Client: The target is phospholipase A2: MKGLLMLVWFLAYNVPAVPGSLLDLKSMIEKVTGKPALENYGFYGCYCGWGGHGTPMDGTDWCCWKHDRCYAQLEMQDCDVLTQAYRYRVTRGFVVCEHGSRCQRQLCACDQKFVYCLKRNVRSYNPLYQYYPNFLCT

The starting design is a 94-residue minibinder: NEEKRKLLKKAEEEMEKLKELKEVKVDKKEAKEKGEKEEDVKEVVFKKVLKIMKARGIDDEKKARAFVELIFELLQKQYEKHKEGYEKLKKELQ

Structure prediction before any mutation:
Amino acid sequence: MKGLLMLVWFLAYNVPAVPGSLLDLKSMIEKVTGKPALENYGFYGCYCGWGGHGTPMDGTDWCCWKHDRCYAQLEMQDCDVLTQAYRYRVTRGFVVCEHGSRCQRQLCACDQKFVYCLKRNVRSYNPLYQYYPNFLCT
Amino acid sequence: NEEKRKLLKKAEEEMEKLKELKEVKVDKKEAKEKGEKEEDVKEVVFKKVLKIMKARGIDDEKKARAFVELIFELLQKQYEKHKEGYEKLKKELQ
Repeated sequence: MKGLLMLVWFLAYNVPAVPGSLLDLKSMIEKVTGKPALENYGFYGCYCGWGGHGTPMDGTDWCCWKHDRCYAQLEMQDCDVLTQAYRYRVTRGFVVCEHGSRCQRQLCACDQKFVYCLKRNVRSYNPLYQYYPNFLCT
Repeated sequence: NEEKRKLLKKAEEEMEKLKELKEVKVDKKEAKEKGEKEEDVKEVVFKKVLKIMKARGIDDEKKARAFVELIFELLQKQYEKHKEGYEKLKKELQ
């Protein structure tokens, strides 16, 4: 239940929390891939956004699988992956995570690895998986 | 067969989750028709998004509204793809 769909659920049911990290993730995806983040990756395949089971459909979906596990590790270390905001910049095609707490640095690193993975897989991106019904994931 | 029946059950569960997210749009229209003043989920999300944007130096109500509308539009598209897959699978089982 990680990714961009969590924004709607979290905002609707969690009054005191603000999902700042999802806005940072959205911004980083768009700067690195050049693609609108929610439209292209919010519901992609079996692991991008909503889903969480089955075999990843392709390289892009594998990026989302790895990103989900990166977040799960941070949650085990008491980091709030949904709300922890961090600072970053893009310089000469590289993402640079700025100084911050342990959780800020590690969360930025999860997202950094993820957007590099998405970039490496942009050419194999399949529009048929863009709104993939997750119950078909086996 | 048993595998297809398991998939159909999973599809119903996933569609119910998506319906919960979608009910906000339908319920908002029904609430206005009934004269109720209950705040819908979309307006709650909008207020929170605007607060986040203001905290980051973006005091633009139209931009916050457009972002929320995009989120709910994409949820609707996901629901429609699920419904298409569900109905196809249901036909294959009949």

How does it sit on the target?

Consultant: The predictions give this helical binder no reliable placement. All structures and outcomes here are computed, and none has been checked by experiment.

Client: What does A11I + K48V + K81F do?

Consultant: It is computed to be unfavorable. Helices 1, 3 and 4 become more hydrophobic, but the binder still has no settled position, so contacts cannot explain the result.

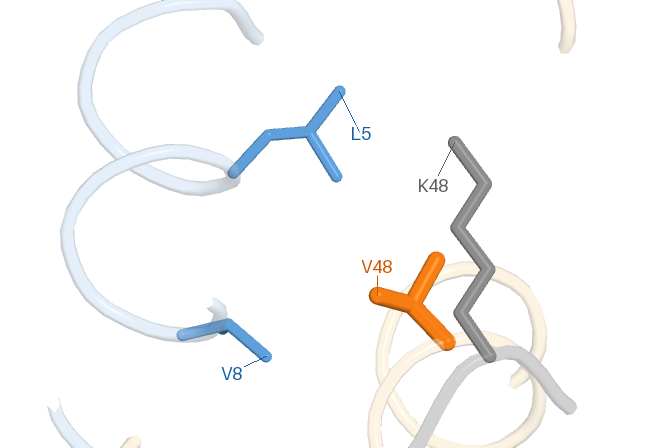
K48V near target Leu5 and Val8, with the old binder laid onto the new pose, the old side chain gray, the new orange and target residues blue. Throughout, dashed lines are the polar contacts of just the one model drawn; the text counts only contacts that most of the models share.

Client: And Q78K?

Consultant: The modelled interface improves, and a defined pose appears. Lys78, in helix 4, lies against target Phe43 and Tyr131 and hydrogen-bonds to target Asn134 and the Tyr132 backbone. Lysine probably suits the site because its long hydrocarbon stem can cover aromatic rings while its amine reaches polar partners. This variant becomes the parent sequence, on which further substitutions are made.

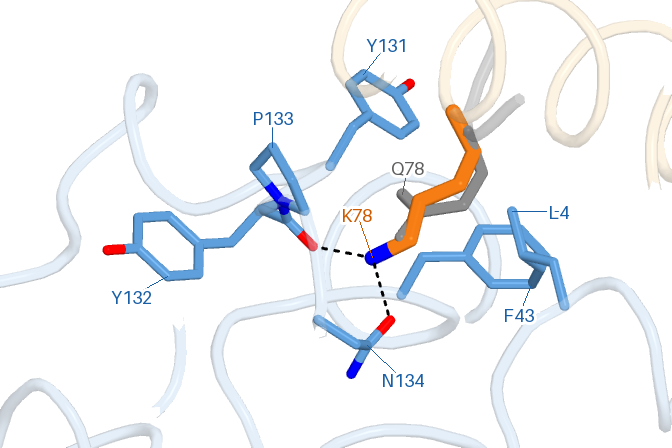
Q78K with target Phe43, Tyr131, Tyr132 and Asn134.

Client: What about F67Y + L75Q + K81G?

Consultant: The modelled interface deteriorates, and the placement becomes uncertain. In the parent sequence, Phe67 meets target Lys26 and Leu38, Leu75 meets target Val8, and Lys81 meets target Tyr131. Added polarity and a helix-loosening glycine could both contribute.

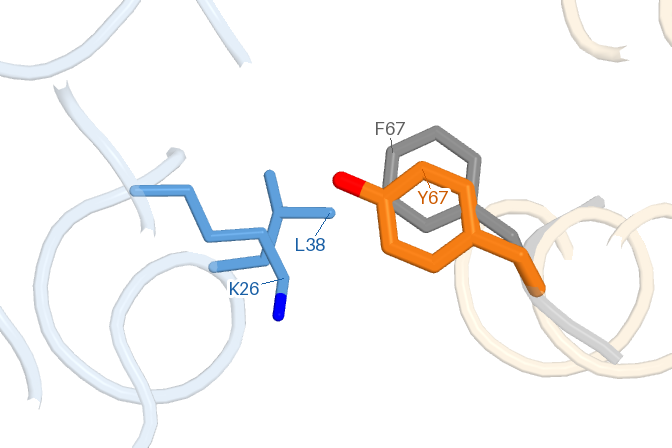
F67Y near target Lys26 and Leu38, with the variant laid onto the earlier pose.

Client: How does V45A fare?

Consultant: It is computed to be neutral and is not kept. Either side chain reaches target Leu11 from helix 3, suggesting that valine's extra bulk is dispensable. Binder Lys48 shifts its hydrogen bond from the backbone of target Leu11 to that of Phe10.

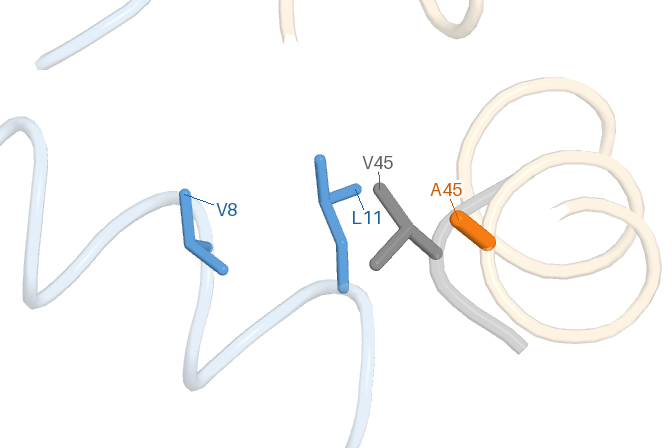
V45A with target Val8 and Leu11.

Client: And V26K + L74D + L75F?

Consultant: This is computed to be strongly unfavorable, leaving no dependable pose. The original Val26 only grazes target Ala12 and Leu75 touches target Val8, whereas Leu74 nestles among target Leu38, Glu39, Phe43 and Tyr131. Aspartate beside hydrophobic groups and another acid is a plausible culprit, though the variant does not isolate it.

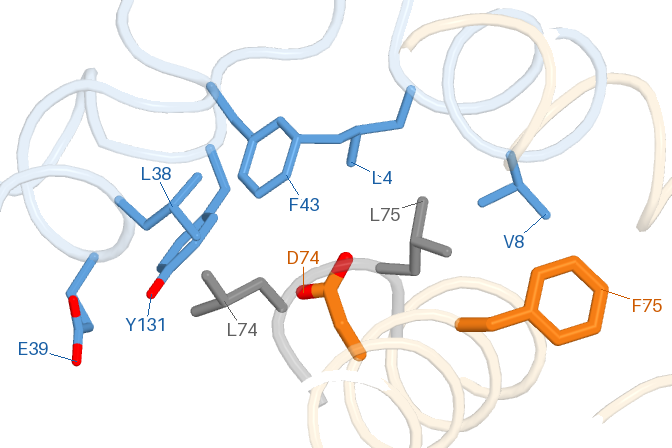
L74D and L75F near target Val8, Leu38, Glu39, Phe43 and Tyr131, with the variant laid onto the earlier pose.

Client: What happens with F67V?

Consultant: The modelled interface holds about level, so Phe67 stays. Valine gives up target Lys26 and Leu38, and binder Lys48 loses its bond to target Leu11, while binder Lys10 picks up target His53. The ring appears inessential.

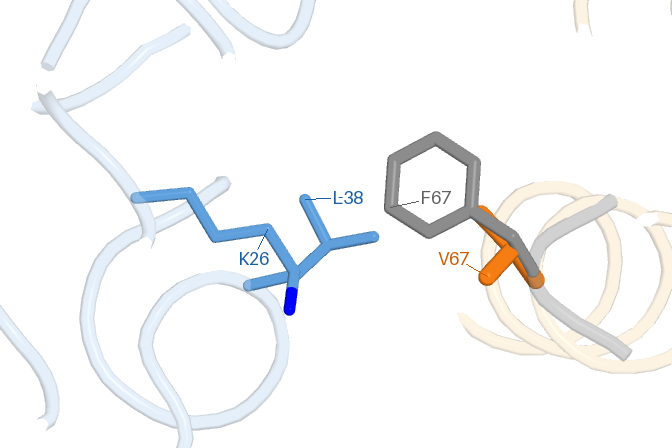
F67V with target Lys26 and Leu38.

Client: And V45A + I52V + H82V?

Consultant: The modelled interface improves greatly, making this the parent sequence. Ala45 only brushes target Leu11. Val52 keeps target Val18 and trades Pro19 for Leu23. Val82, like the histidine, rests on target Pro133 and Phe135, a nonpolar patch that may prefer valine. Binder Glu14 gains a hydrogen bond to the target Asn134 backbone, while binder Lys48 loses its bond to target Leu11. V45A alone is neutral, which points toward the other substitutions without separating them.

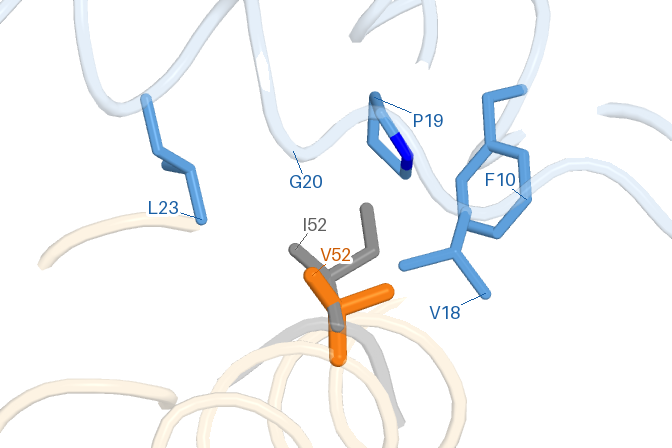
I52V with target Val18, Pro19 and Leu23.

Client: What does E14Y do?

Consultant: It is computed to be highly unfavorable. Glu14, in helix 1, hydrogen-bonds to the target backbone at Asn134 and Phe135. Tyrosine lies against those residues and target Trp50 but forms neither bond. Even with new contacts elsewhere along helix 1, extra packing seems a poor exchange for the carboxylate's hydrogen bonds.

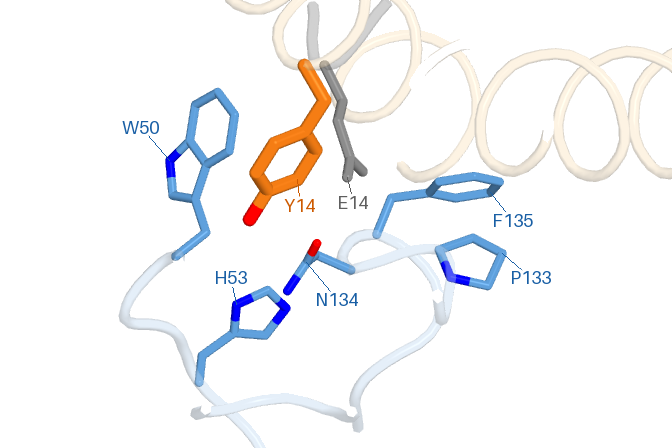
E14Y with target Trp50, Asn134 and Phe135.

Client: How about K17I + R56H + V82H?

Consultant: The modelled interface deteriorates sharply, and the pose shifts. Ile17 retains target Trp50. His56 still touches target Leu23 but lacks arginine's salt bridge to target Asp24 and hydrogen bond to the Gly20 backbone. His82 bonds to the target Asn134 backbone while binder Glu14 loses that bond, perhaps through competition. No single substitution can be blamed.

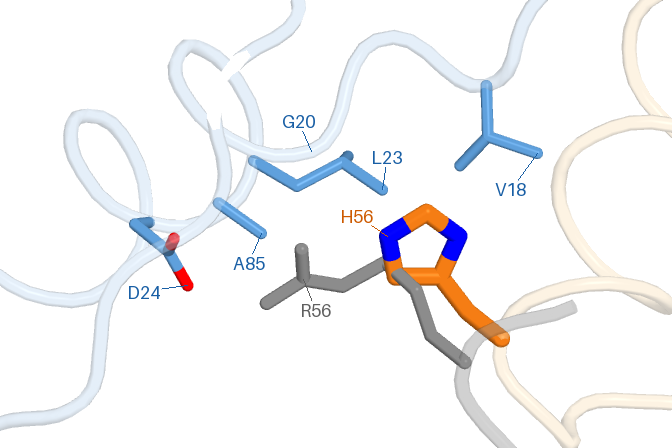
R56H with target Gly20, Leu23 and Asp24.

Client: And E20S + L21V + K48I?

Consultant: The computed effect is negligible despite a shifted pose, and the parent sequence stands. Position 20 swaps a faint contact with target Tyr13 for one with Met6. Val21 keeps target Trp50 and exchanges Trp9 for Met6. Ile48 loses lysine's bond to the target Tyr13 backbone. New contacts of binder Leu18 with target Trp50 and binder Ile71 with target Phe10 may compensate.

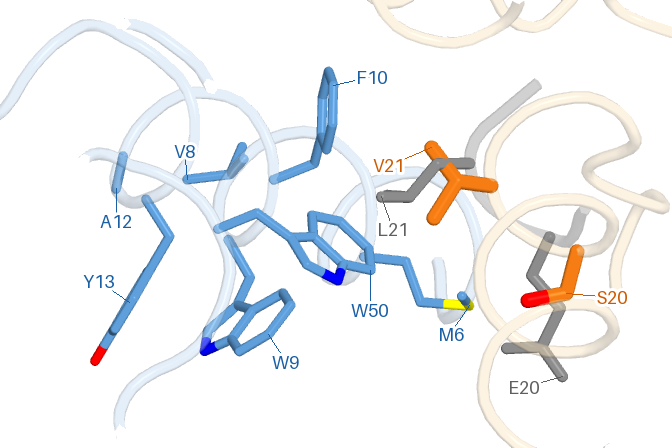
L21V and E20S with target Met6, Trp9, Tyr13 and Trp50.

Client: What about K48V alone?

Consultant: It is computed to be neutral and is not adopted. Valine keeps target Leu11 and adds Pro19, apparently offsetting the lost hydrogen bond to target Tyr13.

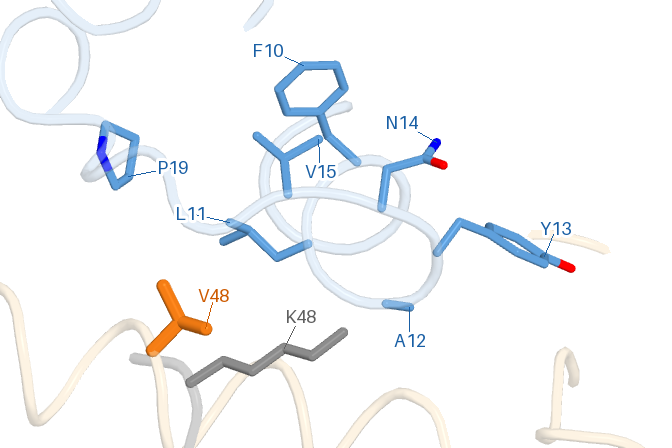
K48V with target Leu11, Tyr13 and Pro19.

Client: And R56H + L75F + Q76E?

Consultant: The modelled interface is about as good as before, so nothing carries forward. His56 loses the salt bridge to target Asp24 but here keeps the Gly20 bond. Phe75 meets target Val8 and Phe43 as leucine does, and position 76 makes no lasting contact either way. R56H and L75F are thus tolerable here, suggesting that their earlier variants suffer from the accompanying substitutions or the context.

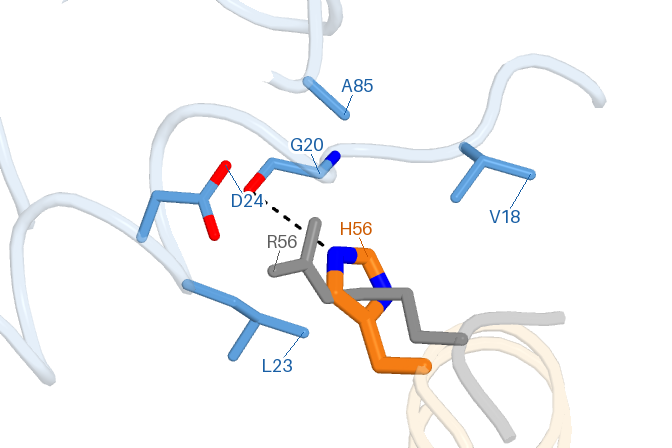
R56H with target Val18, Gly20, Leu23 and Asp24.

Client: What does K81M do?

Consultant: It makes little computed difference, and Lys81 stays. Both side chains lean on target Tyr131, so the contact probably relies on the chain more than the charge.

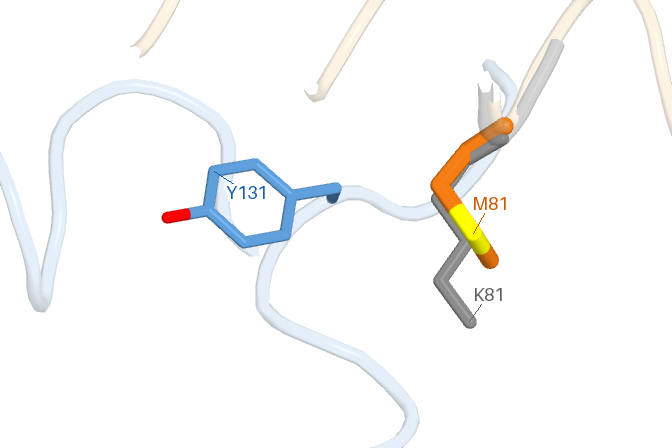
K81M with target Tyr131.

Client: And K78N?

Consultant: This substitution is computed to be very unfavorable, and the binder sits differently. Asn78 touches target Leu38, abandoning lysine's contacts with target Phe43, Tyr131, Tyr132 and Asn134. Like the starting glutamine, asparagine is shorter than lysine and uncharged, so reach, charge or both seem to matter.

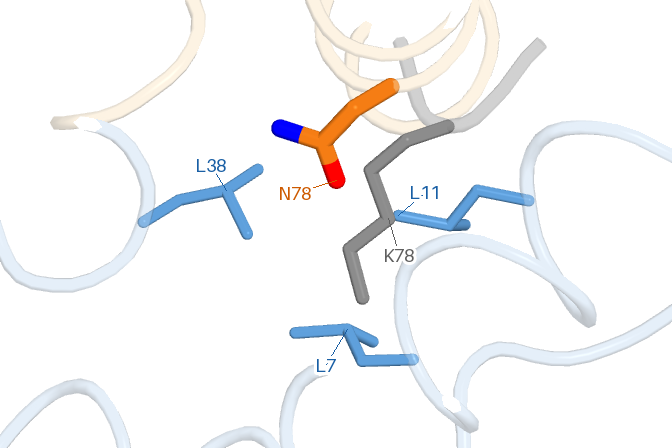
K78N near target Leu7, Leu11 and Leu38, with the old binder laid onto the new pose.

Client: How does V24F + M53F + L89I fare?

Consultant: It is computed to be favorable and becomes the parent sequence. In a binder loop, Val24 only skims target Ala12, whereas Phe24 covers Leu11 and Ala12. Ile89 sits more fully against target Phe135 than leucine does, and position 53 has no consistent target contact either way. Elsewhere, binder Leu7 gains target Phe135, binder Ala55 takes over target Val18 from Val52, and binder Leu74 loses target Phe43. Better hydrophobic coverage may explain the gain, but credit belongs to the set.

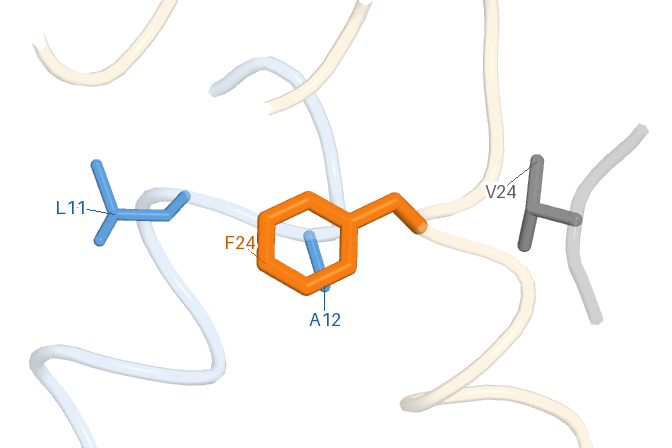
V24F near target Leu11 and Ala12, with the old binder laid onto the new pose.

Client: And L18I?

Consultant: The computed outcome is essentially unchanged, and Leu18 is retained. Isoleucine, branched nearer the backbone, scarcely reaches target Trp50, so close contact from this position seems optional.

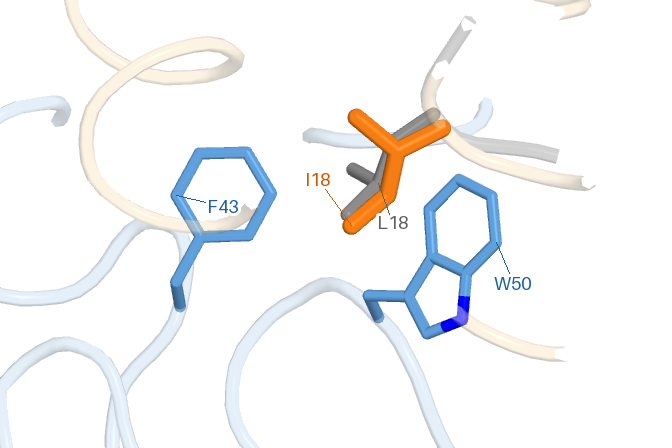
L18I with target Phe43 and Trp50.

Client: What about E20D + V52M + F67M?

Consultant: The modelled interface neither improves nor deteriorates appreciably, and the variant is set aside. Met52 extends beyond target Pro19 to Leu7, Val18 and Leu23. However, the shorter Asp20 loses the hydrogen bond to target Tyr13, and Met67 keeps target Lys26 while releasing Leu7, Leu11 and Leu38. Gains and losses may cancel.

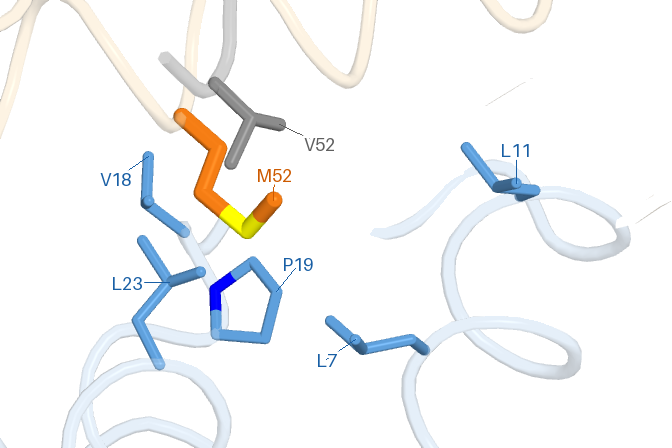
V52M with target Leu7, Val18, Pro19 and Leu23.

Client: Which design is best overall?

Consultant: The one carrying V24F + V45A + I52V + M53F + Q78K + H82V + L89I. It is computed to be far more favorable than the start, with a confidently predicted interface.

Its sequence is: NEEKRKLLKKAEEEMEKLKELKEFKVDKKEAKEKGEKEEDVKEVAFKKVLKVFKARGIDDEKKARAFVELIFELLQKKYEKVKEGYEKIKKELQ

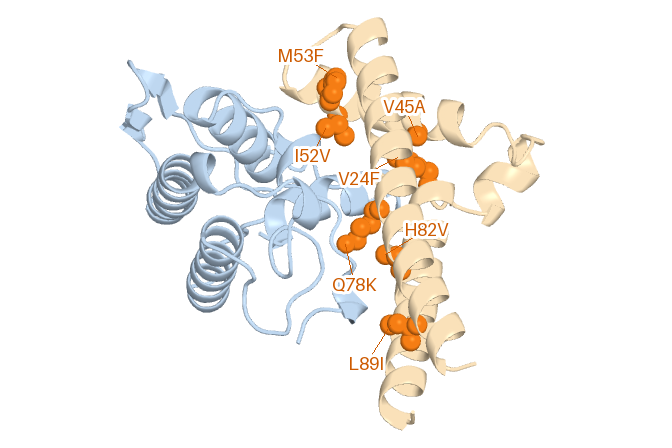
The final complex, with the target pale blue, the binder pale orange and side chains that differ from the start as orange spheres.

Client: So what does this target want from a binder?

Consultant: The predictions favor polar anchors set among hydrophobic contacts. The clearest are binder Lys78, which spans target Phe43 and Tyr131 and bonds to Tyr132 and Asn134, and binder Glu14, which bonds to the target backbone at Asn134 and Phe135.

Around them, on less direct evidence, the predictions favor nonpolar side chains: Val82 and Ile89 at target Phe135, Leu74 at target Leu38 and Tyr131, Phe24 at target Leu11 and Ala12, and Val52 at target Pro19. At binder position 56, the hydrogen bond to target Gly20 may matter more than the salt bridge. Binder positions 18, 45, 48, 67 and 81 each tolerate a nonpolar replacement.

The things to avoid are a shorter, neutral amide at binder position 78, aromatic bulk in place of Glu14's hydrogen bonds and, less certainly, an acid at 74 or histidine at 82.